User: The target is an ABM domain-containing protein: MTDEHPQIVTIFRSRLRPDAEANGYSAMADRMEERARTMPGFREIKTYTAADGERVSIVVFDNRTDHDRWRADPEHRRAQQLGRTDFYSEYSVTVCEQVRHHGFRHVPEPVSAPAPVNDGPDTARDEA

The starting design is a 64-residue minibinder: SETEEEIERLMDEILELMKENGLKGMYFQFMAMLKKIPGLTAKKGKEILEEYIEIKKEAEKEAQ

Computed backbone of the complex, before any changes:
């Protein structure tokens, strides 16, 4: 099968200014996440904070058109206008076409009963 | 829709008012506060901001 419209993955790396929270960073981040989720073609957004304080946000949209619409969103652009002065000491944006995606999820075995398991000699206490 | 376009214009006006009055860093906190008030429109939010700005200016004049 040919994928004519690859998903678009955006990687946003940043470090916060010391006064970012006082300037409303958490409110901005919450609003941007809420707004992005309502956009056509939105797939996911996830933010990570490294031990040294660097933040990484990964945002995925279904295709280039939907990504571009999010990039042009007026609320998103207002957040970008304030980024250099109010929120970030540094940042970078990398926009990628997804070439391949593969995942795995372990599904733990159900715990068999709420009551204690019979403790015969061979009983193991494993939970997945 | 015409309503969404009006909201966009009002948000731009709110941000500009905040920039002009040294409040631009509080824009998203202000919007988050307004969203907590059921039924509050963007137009009413702008009016609240304008009133706050006027009270602040009046207090500064009285302190001079």
């Amino acid at each position: 099968m040919t994928d004519e419209h690859p998903q678009i993955v955006t990687i946003f790396r940043s470090r916060l200014r010391p006064d970012a929270e006082a300037n409303g960073y958490s409110a901005m981040a919450d609003r941007m996440e809420e707004r992005a989720r309502t956009m056509p073609g939105f797939r996911e957004i996830k933010t990570y904070t490294a031990a040294d304080g660097e933040r990484v946000s990964i945002v995925v949209f279904d295709n280039r058109t939907d990504h571009d619409r999010w990039r042009a969103d007026p609320e998103h652009r207002r957040a970008q206008q304030l980024g250099r002065t109010d929120f970030y000491s540094e940042y970078s944006v990398t926009v990628c076409e997804q070439v391949r995606h593969h995942g795995f999820r372990h599904v733990p075995e159900p715990v068999s009963a709420p009551a204690p398991v019979n403790d015969g000699p061979d009983t193991a206490r494993d939970e997945a | 829709s015409e309503t969404e376009e009006e909201i966009e214009r009002l948000m731009d006006e709110i941000l500009e008012l905040m920039k002009e009055n040294g409040l631009k860093g509080m824009y998203f906190q202000f919007m988050a506060m307004l969203k907590k008030i059921p039924g509050l429109t963007a137009k009413k939010g702008k009016e609240i901001l304008e009133e706050y700005i006027e009270i602040k200016k009046e207090a500064e004049k009285e302190a001079q």

What is the site like?

Expert: It is mostly helical, drawn from target residues A22 to E34 and P74 to F87. It mixes nonpolar side chains, including M28, M32 and L82, with charged ones such as R31, E75, R77, R78 and D86. Every structure and outcome here is computed, and none is measured in an experiment.

User: What does F28→G do in the binder's second helix?

Expert: It is predicted to weaken binding, so the starting design remains the running best. Neither version can be placed reliably on the target, so contacts offer no explanation. In general, glycine gives up nonpolar surface and makes a helix less stable.

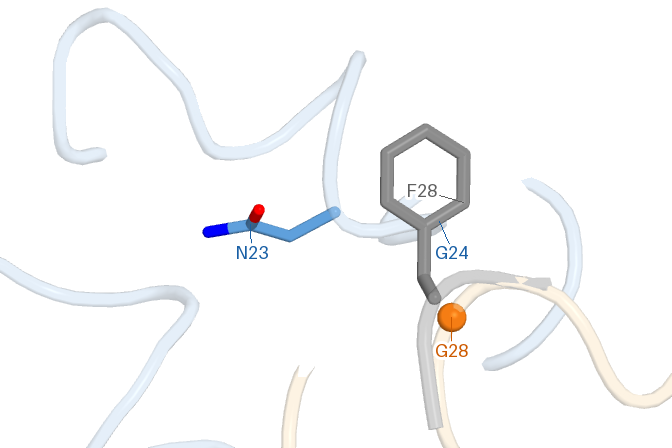
F28→G near target N23 and G24, with the old binder laid onto the new pose, the old side chain gray, the new one orange and target residues blue. Only one of the repeated predictions is pictured each time, with dashes for its possible hydrogen bonds; only those that persist from model to model count as bonds in the text.

User: What about G25→P with K35→W, in the same helix?

Expert: Predicted affinity is higher, and this variant becomes the running best. A defined interface appears: binder P25 rests against target N23, while binder W35 lies against target R31 and E75 and hydrogen-bonds to the latter. Proline may stiffen the backbone, and tryptophan offers both a broad ring and a hydrogen-bond donor, but their contributions cannot be separated here.

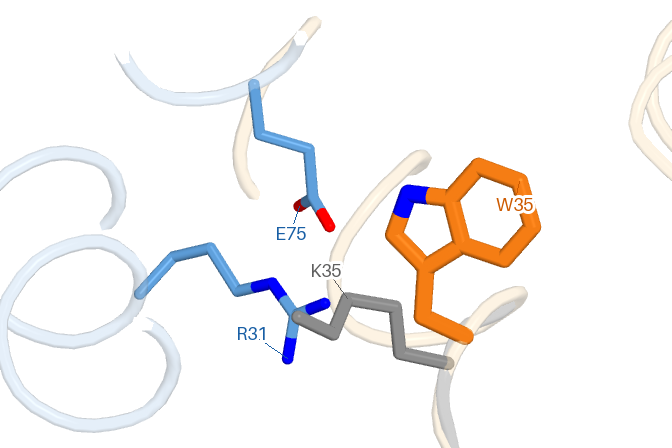
K35→W beside target R31 and E75, with the old binder laid onto the new pose.

User: How does E8→Y in the first helix fare with K24→R in the second?

Expert: The pair scores far below the running best and is dropped. Binder E8 and K24 form salt bridges with target R77 and D86, respectively, whereas the variant has no dependable placement. Tyrosine removes a charge and arginine reshapes one, so either could be responsible.

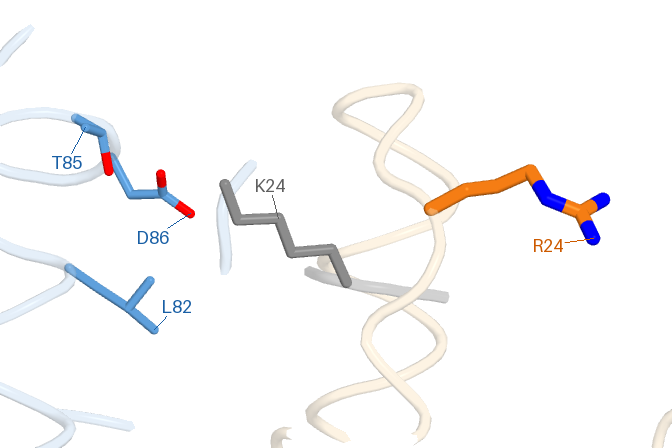
K24→R near target L82, T85 and D86, with the variant laid onto the earlier design's pose.

User: And E8→Y alone?

Expert: It is expected to hurt greatly and is not kept. Neutral tyrosine cannot reproduce the salt bridge to target R77, and the binder's position becomes uncertain. This mutation is therefore enough to cause a large predicted loss without K24→R.

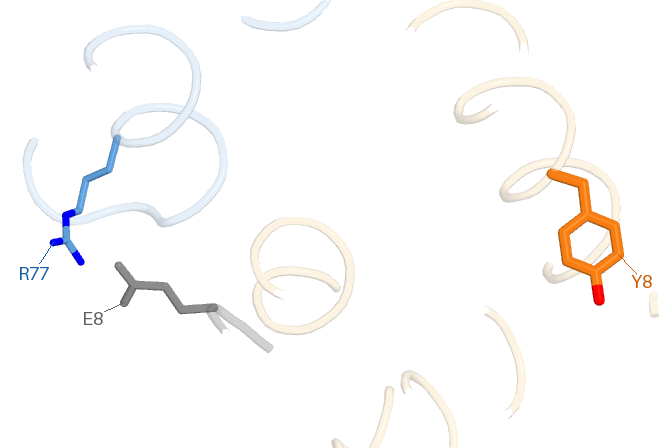
E8→Y beside target R77, with the variant overlaid on the earlier design's pose.

User: Suppose E4→Q and E8→R in the first helix come with Q29→E in the second?

Expert: That combination is computed to be unfavorable, and the running best stands. Beforehand, binder E4 has no lasting contact, E8 pairs with target R77, and binder Q29 only grazes target A27. Afterward, no clear arrangement emerges. Repulsion between the new arginine and target R77 is plausible, though the other mutations may contribute.

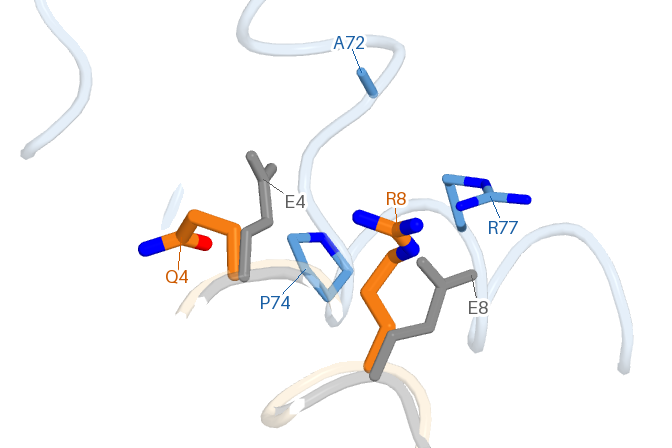
E8→R and E4→Q near target A72, P74 and R77, with the variant overlaid on the earlier design's pose.

User: What happens with W35→M?

Expert: Predicted affinity is much lower, so tryptophan stays. With methionine, the binder no longer settles into a reliable position. Although nonpolar, methionine lacks both the flat ring that meets target R31 and E75 and a side-chain donor for E75, which probably explains the loss.

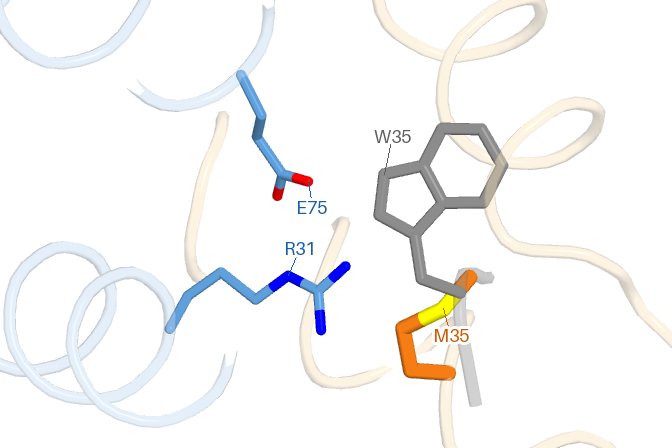
W35→M with target R31 and E75.

User: How about E4→P, near the start of the first helix?

Expert: It is predicted to strengthen binding and joins G25→P and K35→W in the running best. Neither glutamate nor proline contacts the target consistently here, so the contacts do not explain the gain. Proline is often tolerated in a helix's first turn and might steady this one.

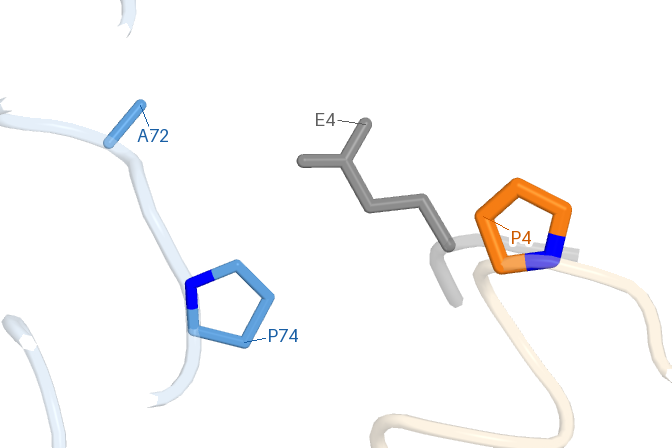
E4→P near target A72 and P74.

User: With P4 in place, what does E8→Y do?

Expert: It scores far below the running best and is set aside. Binder E8 now touches target P74 as well as pairing with R77, and substituting tyrosine leaves the complex poorly defined. Proline at position 4 is evidently not enough to accommodate it.

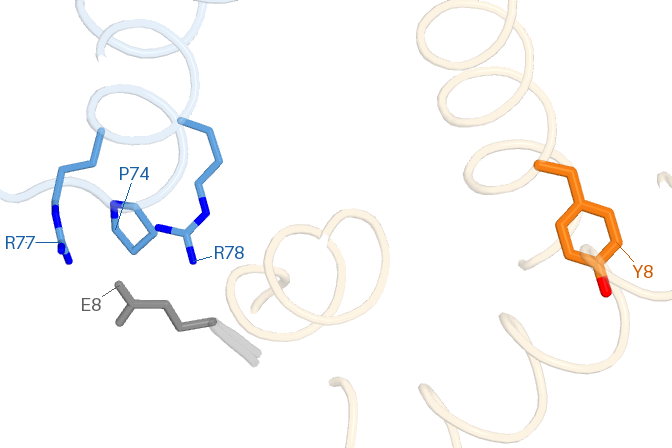
E8→Y among target P74, R77 and R78, with the variant laid onto the earlier design's pose.

User: What about L15→G in the first helix together with P25→L?

Expert: This variant is computed to be strongly unfavorable, and neither mutation is kept. Binder L15 sits against target R78 and binder P25 against target N23, but their replacements cannot be located with confidence. Glycine may cost packing and helix stability, while leucine releases proline's backbone constraint. Their shares of the loss are unknown.

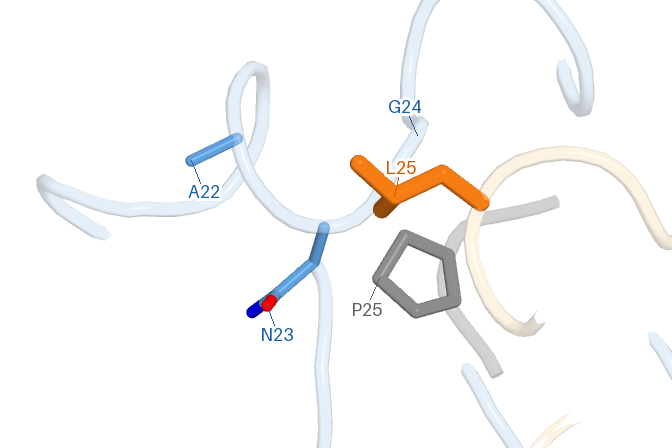
P25→L beside target A22, N23 and G24.

User: What does K24→R do by itself?

Expert: It is predicted to weaken binding sharply, so lysine remains. Binder K24 makes a salt bridge with target D86, while the arginine variant finds no convincing fit. Both residues are positive, which suggests that the size or geometry of the charged group matters.

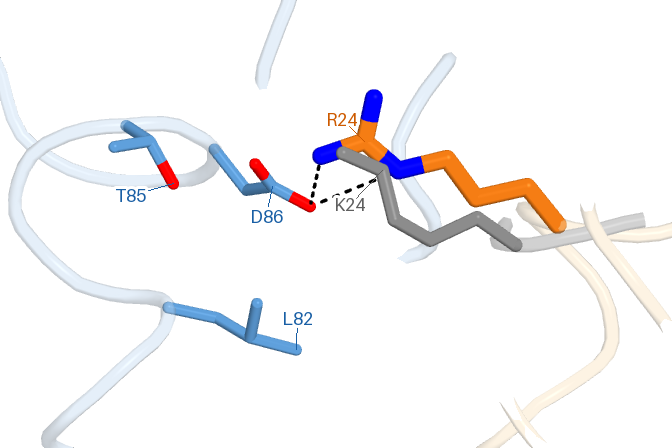
K24→R with target L82, T85 and D86.

User: And E8→A with M11→F, both in the first helix?

Expert: Predicted affinity is lower, leaving the running best unchanged. Binder A8 retains contact with target P74 and gains a backbone hydrogen bond to R78, but the R77 salt bridge is gone. Binder M11 reaches target P74, E75 and R78, whereas phenylalanine meets only R78.

Elsewhere, binder K24 and Q29 come to rest against target L82 and A27, respectively, and binder Y27 hydrogen-bonds to target E75, while binder F28 loses target R78. The gains apparently fail to offset the losses, and neither mutation can be singled out.

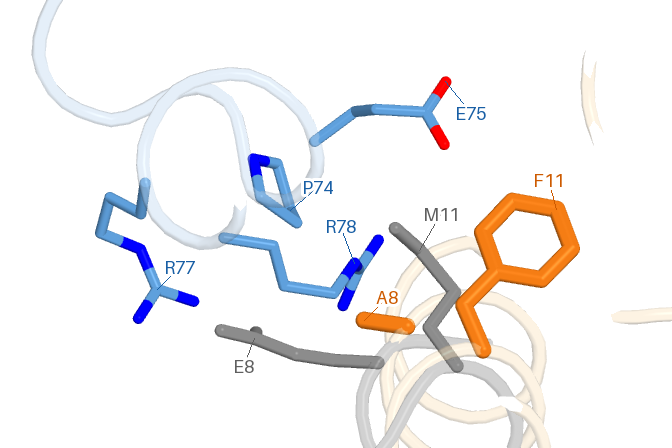
E8→A and M11→F among target P74, E75, R77 and R78.

User: How does D12→A fare, further along that helix?

Expert: It is expected to hurt and is not carried forward. Binder D12 forms a salt bridge with target R78, which alanine merely brushes, and binder F28 also loses its contact with that arginine. Removing the charge pair is a likely cause.

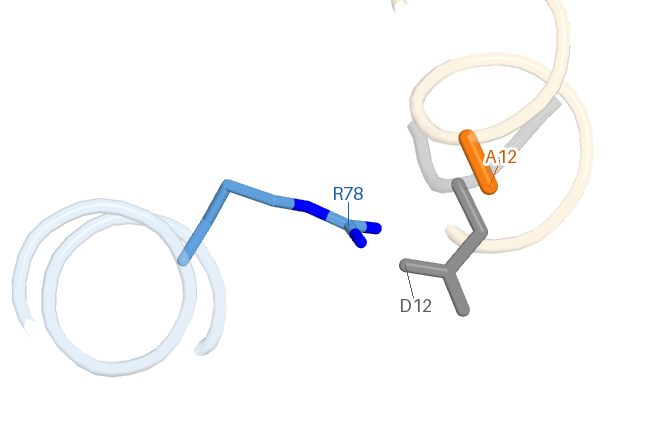
D12→A beside target R78.

User: What if E8→Y and D12→A are combined with A32→G in the second helix?

Expert: Together they are predicted to strengthen binding, and all three enter the running best. Binder Y8 gives up glutamate's salt bridge but spreads across target P74, R77 and R78, with a backbone hydrogen bond to R78. Binder A12 only skims target R78 in place of a salt bridge, and binder G32 keeps little of alanine's contact with target R31.

Binder I7 gains target P74, and binder L15 and Y27 gain target L82, while binder P25 and F28 lose target N23 and R78, respectively. Since E8→Y and D12→A are each unfavorable alone, context matters. The smaller side chains may let the helices shift to accommodate tyrosine, but no variant isolates A32→G.

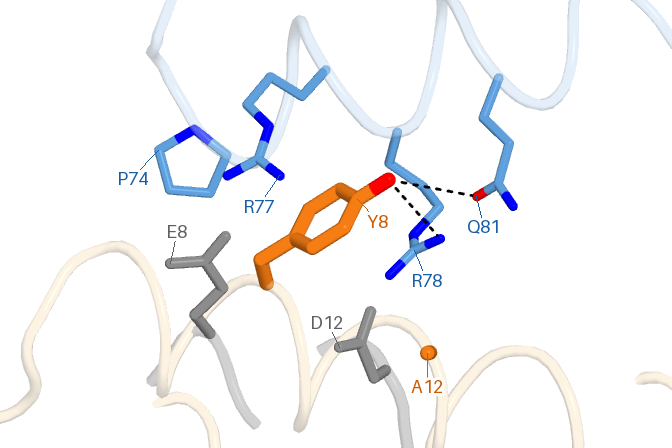
E8→Y and D12→A with target P74, R77, R78 and Q81.

User: What does K24→R do in this setting?

Expert: It scores far below the running best, so K24 is retained. Lysine and arginine both form the salt bridge to target D86 here, so that contact does not account for the drop. Preserving a charge pair need not preserve predicted affinity.

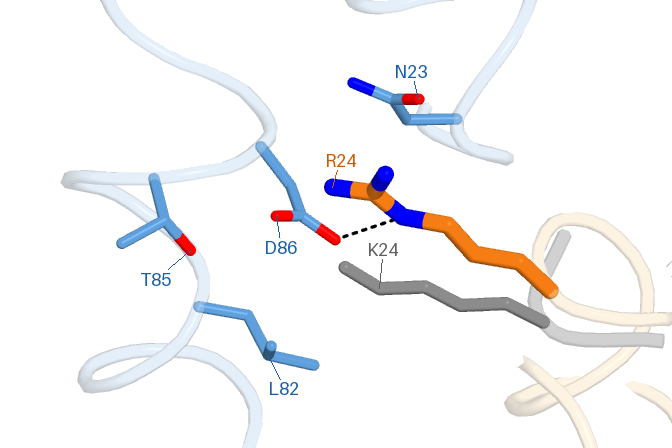
K24→R near target N23, L82, T85 and D86.

User: And F28→V?

Expert: Predicted affinity is far lower, and phenylalanine stays. Binder F28 nestles among target A27, M28, M32, A79, L82 and F87, bridging both stretches of the site. With valine, the binder's placement is unresolved. Its short, branched side chain probably cannot span this nonpolar patch, and it also suits a helix less well.

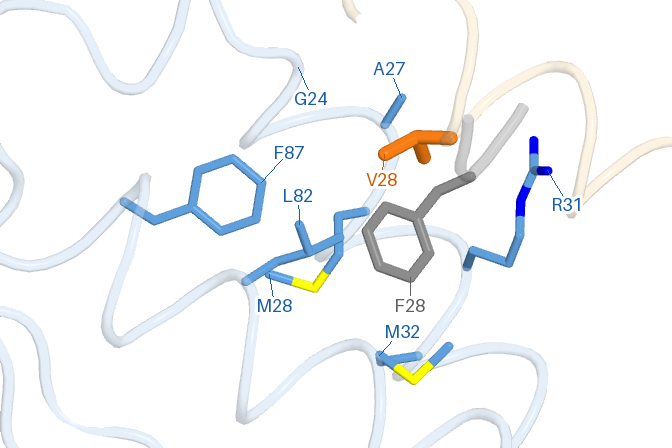
F28→V among target G24, A27, M28, R31, M32, L82 and F87.

User: What comes of M11→S?

Expert: It is computed to be favorable and becomes part of the running best. Methionine's packing against target P74, E75 and R78 gives way to a serine hydrogen bond with R78. Binder P4, P25 and F28 pick up target P74, N23 and R78, respectively, while binder Y27 loses target L82. A small polar residue may suit the arginine while letting neighboring residues settle closer.

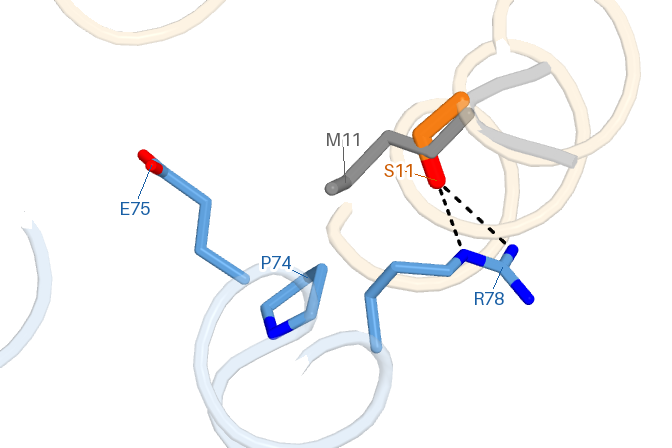
M11→S with target P74, E75 and R78.

User: Which design is best overall?

Expert: The one carrying E4→P, E8→Y, M11→S, D12→A, G25→P, A32→G and K35→W. It scores far above the start, and its interface is predicted with confidence.

Its sequence is: SETPEEIYRLSAEILELMKENGLKPMYFQFMGMLWKIPGLTAKKGKEILEEYIEIKKEAEKEAQ

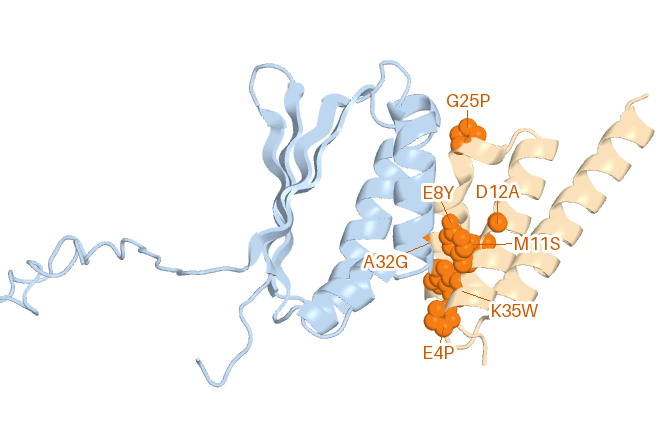
The whole final complex, with the target pale blue, the binder pale orange and side chains that differ from the start as orange spheres.

User: What does this target want from a binder?

Expert: On the binder's second helix, the predictions favor two aromatic anchors: F28 in the nonpolar patch around target M28, M32, L82 and F87, and W35 against target R31 and E75, donating a hydrogen bond. They also prefer binder K24 opposite target D86. Binder P25 meets target N23, though its own contribution is not isolated.

On the first helix, they favor Y8 across target P74, R77 and R78, a benefit seen only together with D12→A and A32→G, and a small polar S11 that hydrogen-bonds to target R78. Around these, binder P4 and I7 touch target P74, binder E5 forms a salt bridge with target R77, and binder L15 meets target L82.

The predictions argue against shrinking binder F28, putting methionine at 35 or arginine at 24, and introducing E8→Y or D12→A alone. Giving up those two salt bridges is expected to help only as part of a combination that brings new packing.